Designing a Miniprotein Binder for a STY0301 Family Protein

A tryptophan, with its broad indole ring, is the most distinctive residue at this site on a STY0301 family protein from the Telluria group. It lies on a strand among both nonpolar and acidic side chains. The binder is a 75-residue miniprotein. All structures here are computed, and so are the effects on binding, none of which has been checked by experiment.

Target sequence: MKAALLAIILASGAVQAEVIDCPAKNSGARLIGAGMFEGDGKQYELMGEPKMVRGGHDVRFGFSGGEVRWIACWYEPTTARWYRVSASARHCILKQRTVESRQVTASVQCK

Starting binder: MYYELLIENLKSKKRYIFTHPNPAFLRQVVENNVERGKLAPDALEAFDELDKAIDEEPVVEREKGDYRLTLRRHP

Structure prediction before any mutation:
Amino acid sequence: MKAALLAIILASGAVQAEVIDCPAKNSGARLIGAGMFEGDGKQYELMGEPKMVRGGHDVRFGFSGGEVRWIACWYEPTTARWYRVSASARHCILKQRTVESRQVTASVQCK
Amino acid sequence: MYYELLIENLKSKKRYIFTHPNPAFLRQVVENNVERGKLAPDALEAFDELDKAIDEEPVVEREKGDYRLTLRRHP
């Protein structure tokens, strides 16, 4: 009888966070903010829970799953860059700050 | 130039924030969330009062029903 094969699946469960940083510029236009959306047509901006902090806000989003989700980065005067959120994401934190005169940074971290 | 919309539910104390260069888009955000049952129609009524006033003042605030909405215009 040969030794029992120890199949230890080391599924540490380490959920790798996605980080999406909005570019500070888009064809010369400055970033003014970001938001999260739900739906194939990007039709529903999500209502997250903001926490006001020095220089900006953090917005928390929680998901039950099943929907297509996006990050929109808004640029002056009316353009956007869109980023798809992983289908496995269950919560995100959007961090938006105003630094220097009128310069905005925004990033979203999802798990 | 862009706009910041803060929505506060006065009963639950929950707050929501949206940023966009076009106030018509912010109106659509409020309207869509009323359609989804996330906001009462009073929020859209308050927004329409803000939208009438925002050209004259850089910060306007209105209350309707259980909601306080603040719209801020940034240069």

The starting design, our first baseline, lays its second strand along target Pro50, Met47 and Trp74. Its first helix faces target residues 43 to 47.

1. Our model suggests that T19L/P75A hinders recognition of the target. On the binder's second strand, Leu19 keeps the backbone hydrogen bond to target Trp74 but lacks threonine's hydroxyl. At the binder's C-terminus, Ala75 loses proline's backbone hydrogen bonds to target Arg30 and Arg102. Either change could be responsible, and neither is kept.

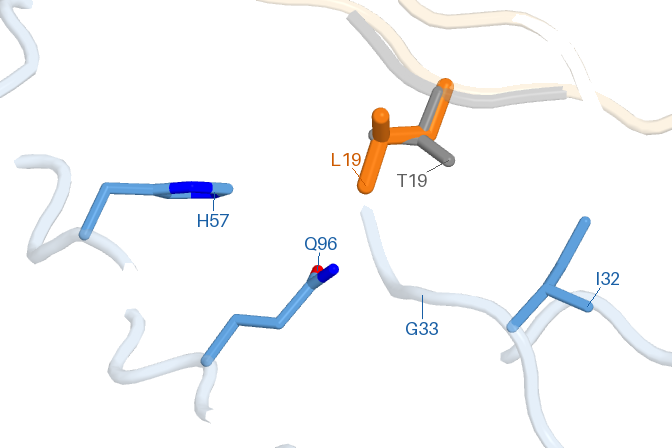
T19L beside target Ile32, Gly33, His57 and Gln96, with the old side chain gray, the new one orange and target residues blue. Only one of the repeated predictions is pictured each time, with dashes for its possible hydrogen bonds; some don't hold up in repeat predictions, and the text doesn't count them.

2. With Y16V/K38F in place, predicted engagement is far worse than the baseline's. Binder Tyr16, on the second strand, and Lys38, in a loop, both rest against target Met47 in the baseline. The candidate cannot be placed reliably, so disruption around that methionine is only a possible explanation.

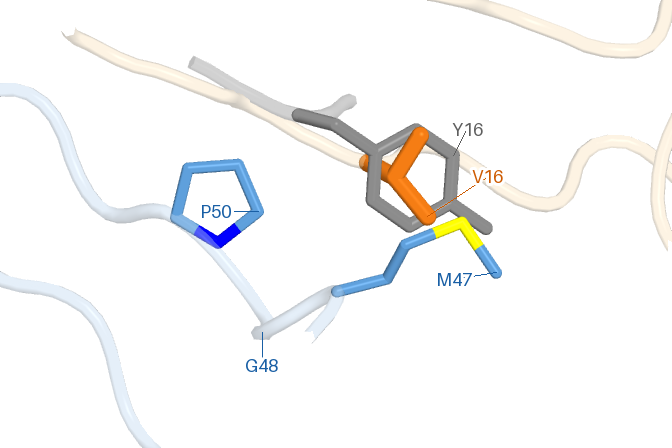
Y16V near target Met47, Gly48 and Pro50.

3. The H20K variant is predicted to bind the target better. Like histidine, the binder's Lys20 lies against target Trp74, but it also forms a salt bridge with target Glu45. Lysine plausibly suits this strand position because its methylene groups can cover the ring while its charged tip reaches the carboxylate. Binder Thr19 also gains a hydrogen bond to target Gln96, although Phe25 and Asn32 lose some packing. H20K enters the baseline.

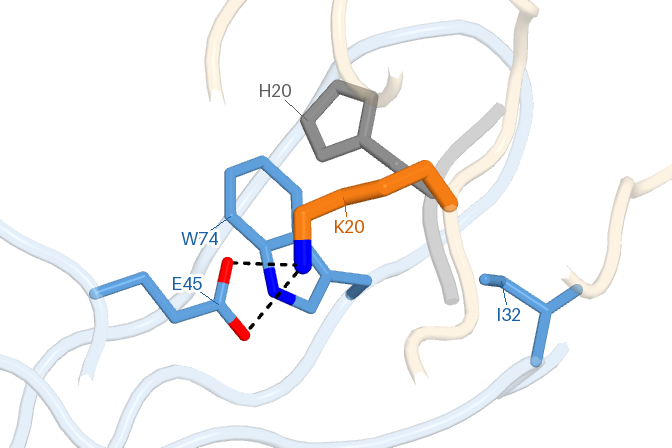
H20K with target Ile32, Glu45 and Trp74.

4. Modeling suggests that Y16M/P21V greatly hinders recognition. Binder Met16 still meets target Met47. In the loop after the second strand, Val21 touches target Ile32, Pro77 and Thr78 but gives up proline's contact with Trp74. Binder Phe25 also leaves that tryptophan, and Leu39 leaves target Met47. The more flexible loop may have shifted its neighbors, though the substitutions cannot be separated.

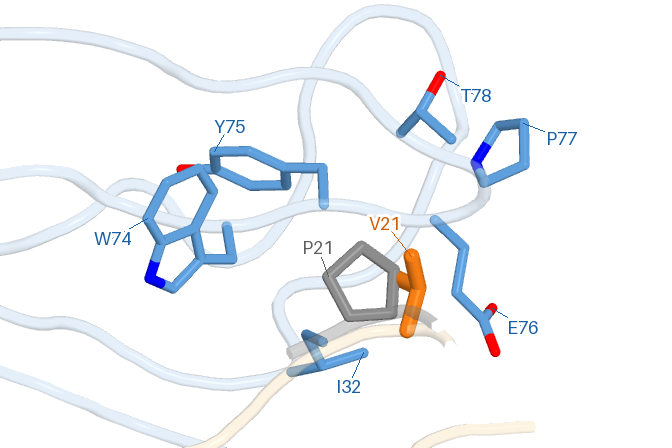
P21V among target Ile32, Trp74 and residues 75 to 78.

5. With T19S/K20R in place, the target is expected to be engaged far less well. Binder Arg20 preserves the contacts with target Glu45 and Trp74. Ser19, however, only grazes target Ile32, Gly33 and Gln96, where threonine packs and hydrogen-bonds, and binder Phe25 loses target Trp74. Threonine's methyl group may help seat its hydroxyl, but a cost from arginine remains possible.

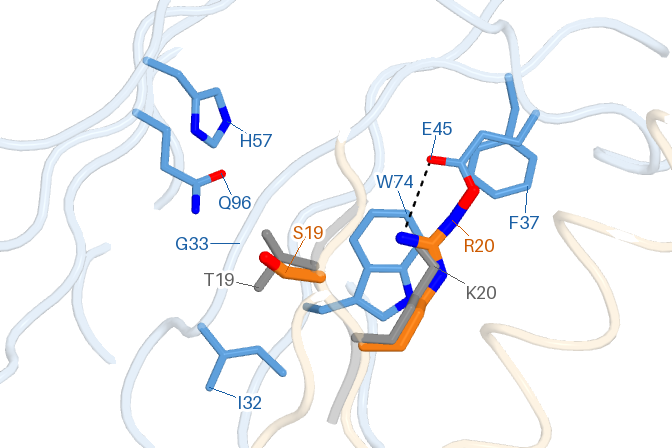
T19S/K20R with target residues including Ile32, Gly33, Glu45, Trp74 and Gln96.

6. The F18H/K20D variant is computed to bind far worse, and no dependable complex emerges. The binder loses a phenyl ring that lay against target Glu45 and Met47, and an acid replaces the lysine paired with Glu45. Charge repulsion is a reasonable inference, perhaps compounded by poorer packing at position 18.

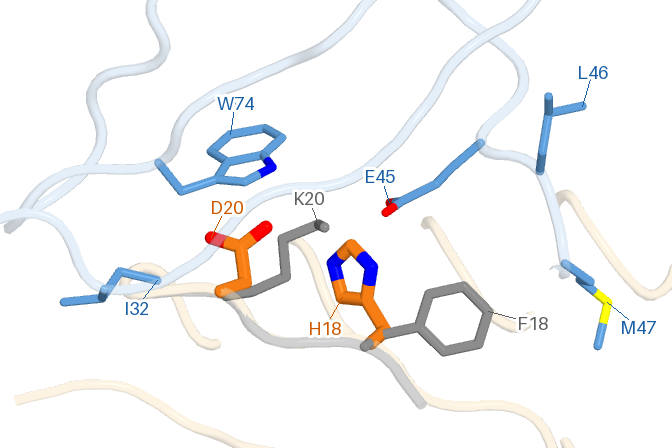
F18H/K20D laid onto the baseline's pose, near target Glu45, Met47 and Trp74.

7. The model indicates that E4G/P21E severely impairs recognition. In the baseline, binder Glu4 only brushes target His57, while Pro21 nestles against target Trp74 and Pro77. The candidate's placement is uncertain. Glycine may destabilize the binder's first strand, and glutamate would bring charge to a largely nonpolar patch.

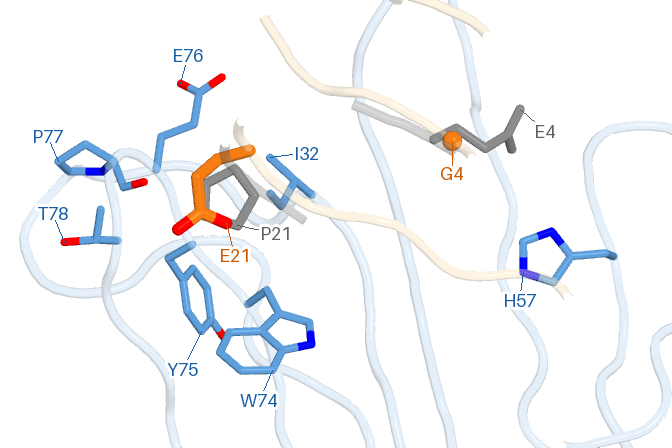
E4G/P21E with target residues including His57, Trp74 and Pro77.

8. With R36Y/L39R in place, modeled engagement falls far below the baseline's. On the binder's first helix, Arg36 lies against target Tyr44, whereas Tyr36 meets Met47 instead. In the following loop, Arg39 makes no lasting contact where leucine touched that methionine, and binder Asn32 loses its hydrogen bond to target Gln43. Tyrosine apparently does not make up for these losses.

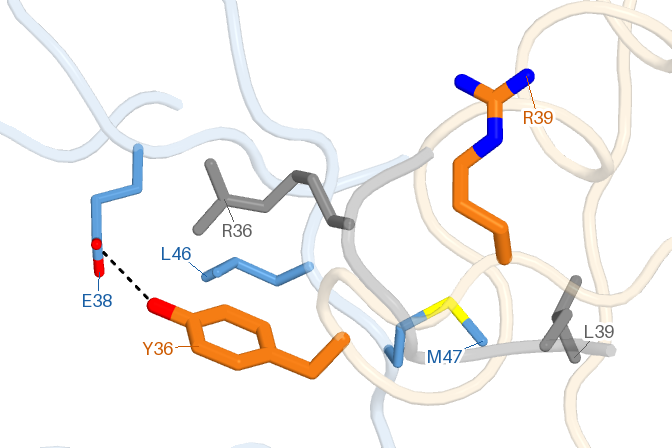
R36Y/L39R near target Glu38, Leu46 and Met47, with the old binder laid onto the new pose.

9. The N22Q/N33Q variant is predicted to bind better. In the binder's loop, Asn22 scarcely reaches the target, but Gln22 hydrogen-bonds to the backbone of target Pro77. On the helix, Gln33 retains contact with target Met47 and bonds to the backbone of Glu45, which asparagine does not do in the baseline. An extra methylene may bring each amide within reach. Binder Asn32 loses its bond to target Gln43, yet both substitutions are carried forward.

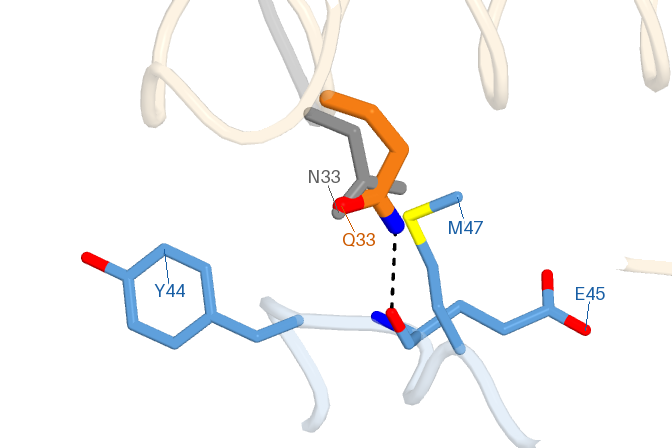
N33Q beside target Tyr44, Glu45 and Met47.

10. Our model suggests that Y2V/Q33Y weakens recognition. On the binder's first strand, Tyr2 spans target Arg30, Ile32 and Val104, while the smaller valine reaches only Ile32. Binder Tyr33 still touches target Met47 and hydrogen-bonds to the backbone of both Glu45 and Met47. Lost coverage at position 2 is thus the more visible cost, although it is not tested alone.

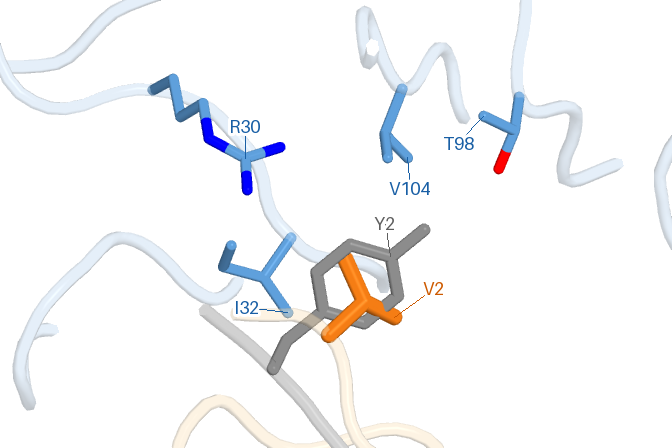
Y2V with target Arg30, Ile32, Thr98 and Val104.

11. With Y2E/P21F in place, predicted engagement is much poorer, and the binder finds no convincing orientation. Glutamate removes the aromatic ring that covered target Arg30, Ile32 and Val104. Phenylalanine is nonpolar, but may be too bulky for the space Pro21 occupies between target Ile32, Trp74 and Pro77.

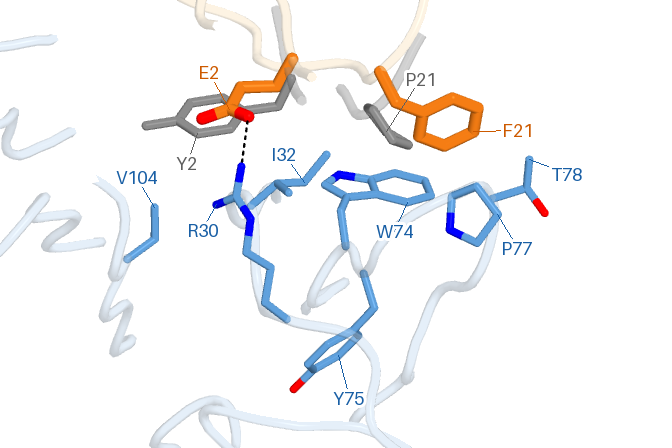
Y2E/P21F with target residues including Arg30, Ile32, Trp74, Pro77 and Val104.

12. The P75A variant is expected to bind about as well as the baseline, and is not adopted. The binder's terminal alanine keeps the backbone hydrogen bond to target Arg30 and gives up only proline's packing against Arg102. This tolerance points to T19L as the liability in candidate 1, although the baseline has since changed.

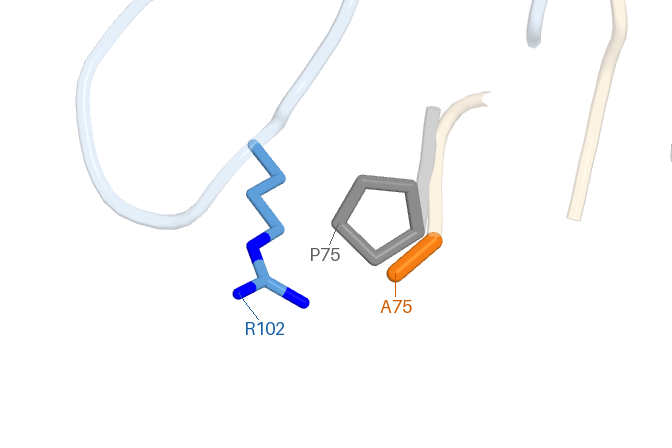
P75A beside target Arg102.

13. Modeling suggests that P23A/N32Q enhances recognition. Both positions lie in the binder's first helix. Asn32 hardly meets target Gln43, whereas Gln32 hydrogen-bonds to the backbone of Gln43 and Glu45 and lies against Tyr44. Binder Arg36 also gains a salt bridge with target Glu38, and Gln22 a contact with target Thr78. Glutamine's reach offers an explanation, but position 23, which stays clear of the target as either residue, could act through the helix. Both join the baseline.

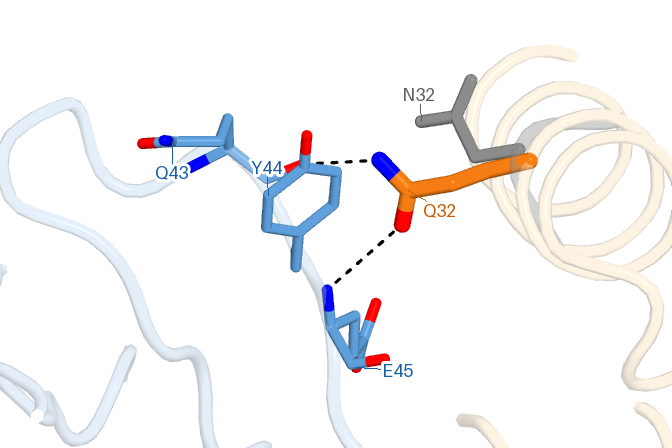
N32Q alongside target Gln43, Tyr44 and Glu45.

14. With P21R in place, the target is predicted to be engaged far worse. Binder Arg21 adds hydrogen bonds to the backbone of target Pro77 and Thr78 but loses Trp74. The binder's Tyr2, Thr19 and Gln22 also lose contacts. This single substitution suggests that new hydrogen bonds cannot replace proline's compact, rigid fit, a reading consistent with the valine, glutamate and phenylalanine candidates.

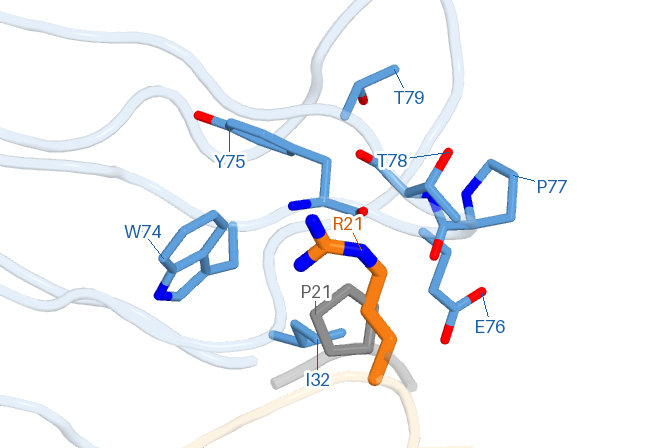
P21R with target Ile32, Trp74 and residues 75 to 79.

15. The T19A/K20R variant is computed to bind far worse. Binder Ala19 still touches target Ile32 but loses Gly33 and the hydrogen bond to Gln96, while Arg20 again retains target Glu45 and Trp74. The near end of the binder's strand gains contacts, including a salt bridge from Lys14 to target Glu49, as Pro21 and Gln22 lose theirs with target Trp74 and Pro77. The strand may have shifted. Because K20R also accompanies serine in candidate 5, neither loss can be assigned to position 19 alone.

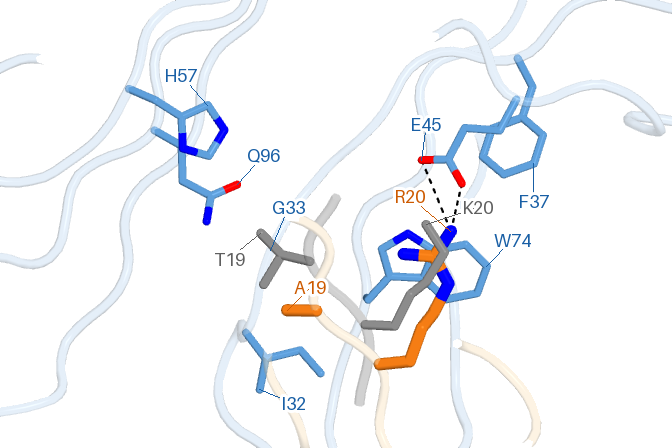
T19A/K20R with target residues including Ile32, Gly33, Glu45, Trp74 and Gln96.

16. Our model suggests that I17K/F25N strongly hinders recognition. On the binder's strand, Lys17 keeps target Met52 and His57 but loses Pro50. On the helix, Asn25 abandons phenylalanine's contacts with target Trp74 and Thr78. Binder Lys14 again pairs with target Glu49, evidently too little to offset replacing these nonpolar side chains with polar ones.

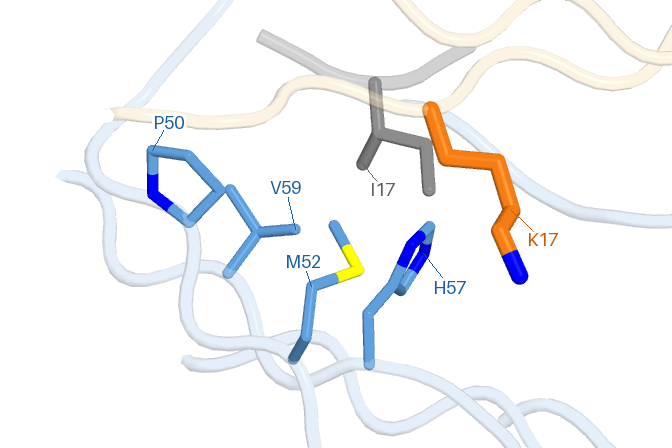
I17K near target Pro50, Met52, His57 and Val59.

The best design is candidate 13, which carries H20K/N22Q/P23A/N32Q/N33Q. It is predicted to bind far better than the starting design, and its interface is modeled with confidence.

Final binder: MYYELLIENLKSKKRYIFTKPQAAFLRQVVEQQVERGKLAPDALEAFDELDKAIDEEPVVEREKGDYRLTLRRHP

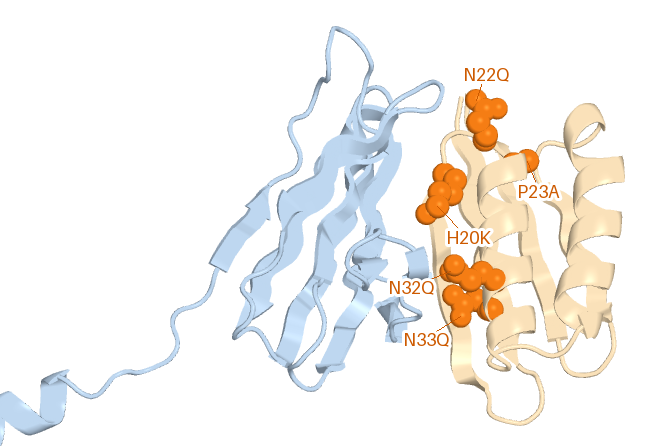
The final complex, with the target pale blue, the binder pale orange and side chains that differ from the start shown as orange spheres.

The predictions favor a binder that surrounds target Trp74 with a lysine at position 20, a compact proline at 21 and an aromatic ring at 25, the lysine also pairing with target Glu45. Single substitutions support the choices at 20 and 21, while the other interface preferences rest on combined changes. Binder Thr19 offers a small, branched, hydroxyl-bearing side chain to target Ile32, Gly33 and Gln96. Glutamines at 22, 32 and 33 reach the target's backbone, and binder Arg36 meets target Glu38 and Tyr44.

The predictions also favor nonpolar cover from binder Tyr16, Phe18 and Leu39 around target Met47, from Ile17 over target Pro50 and Met52, and from Tyr2 over target Ile32. The binder's C-terminus tolerates alanine. The changes to avoid, on this evidence, are replacing Pro21 or Thr19, placing an acid opposite target Glu45, and trading nonpolar cover for small or charged side chains, even when new polar contacts appear elsewhere.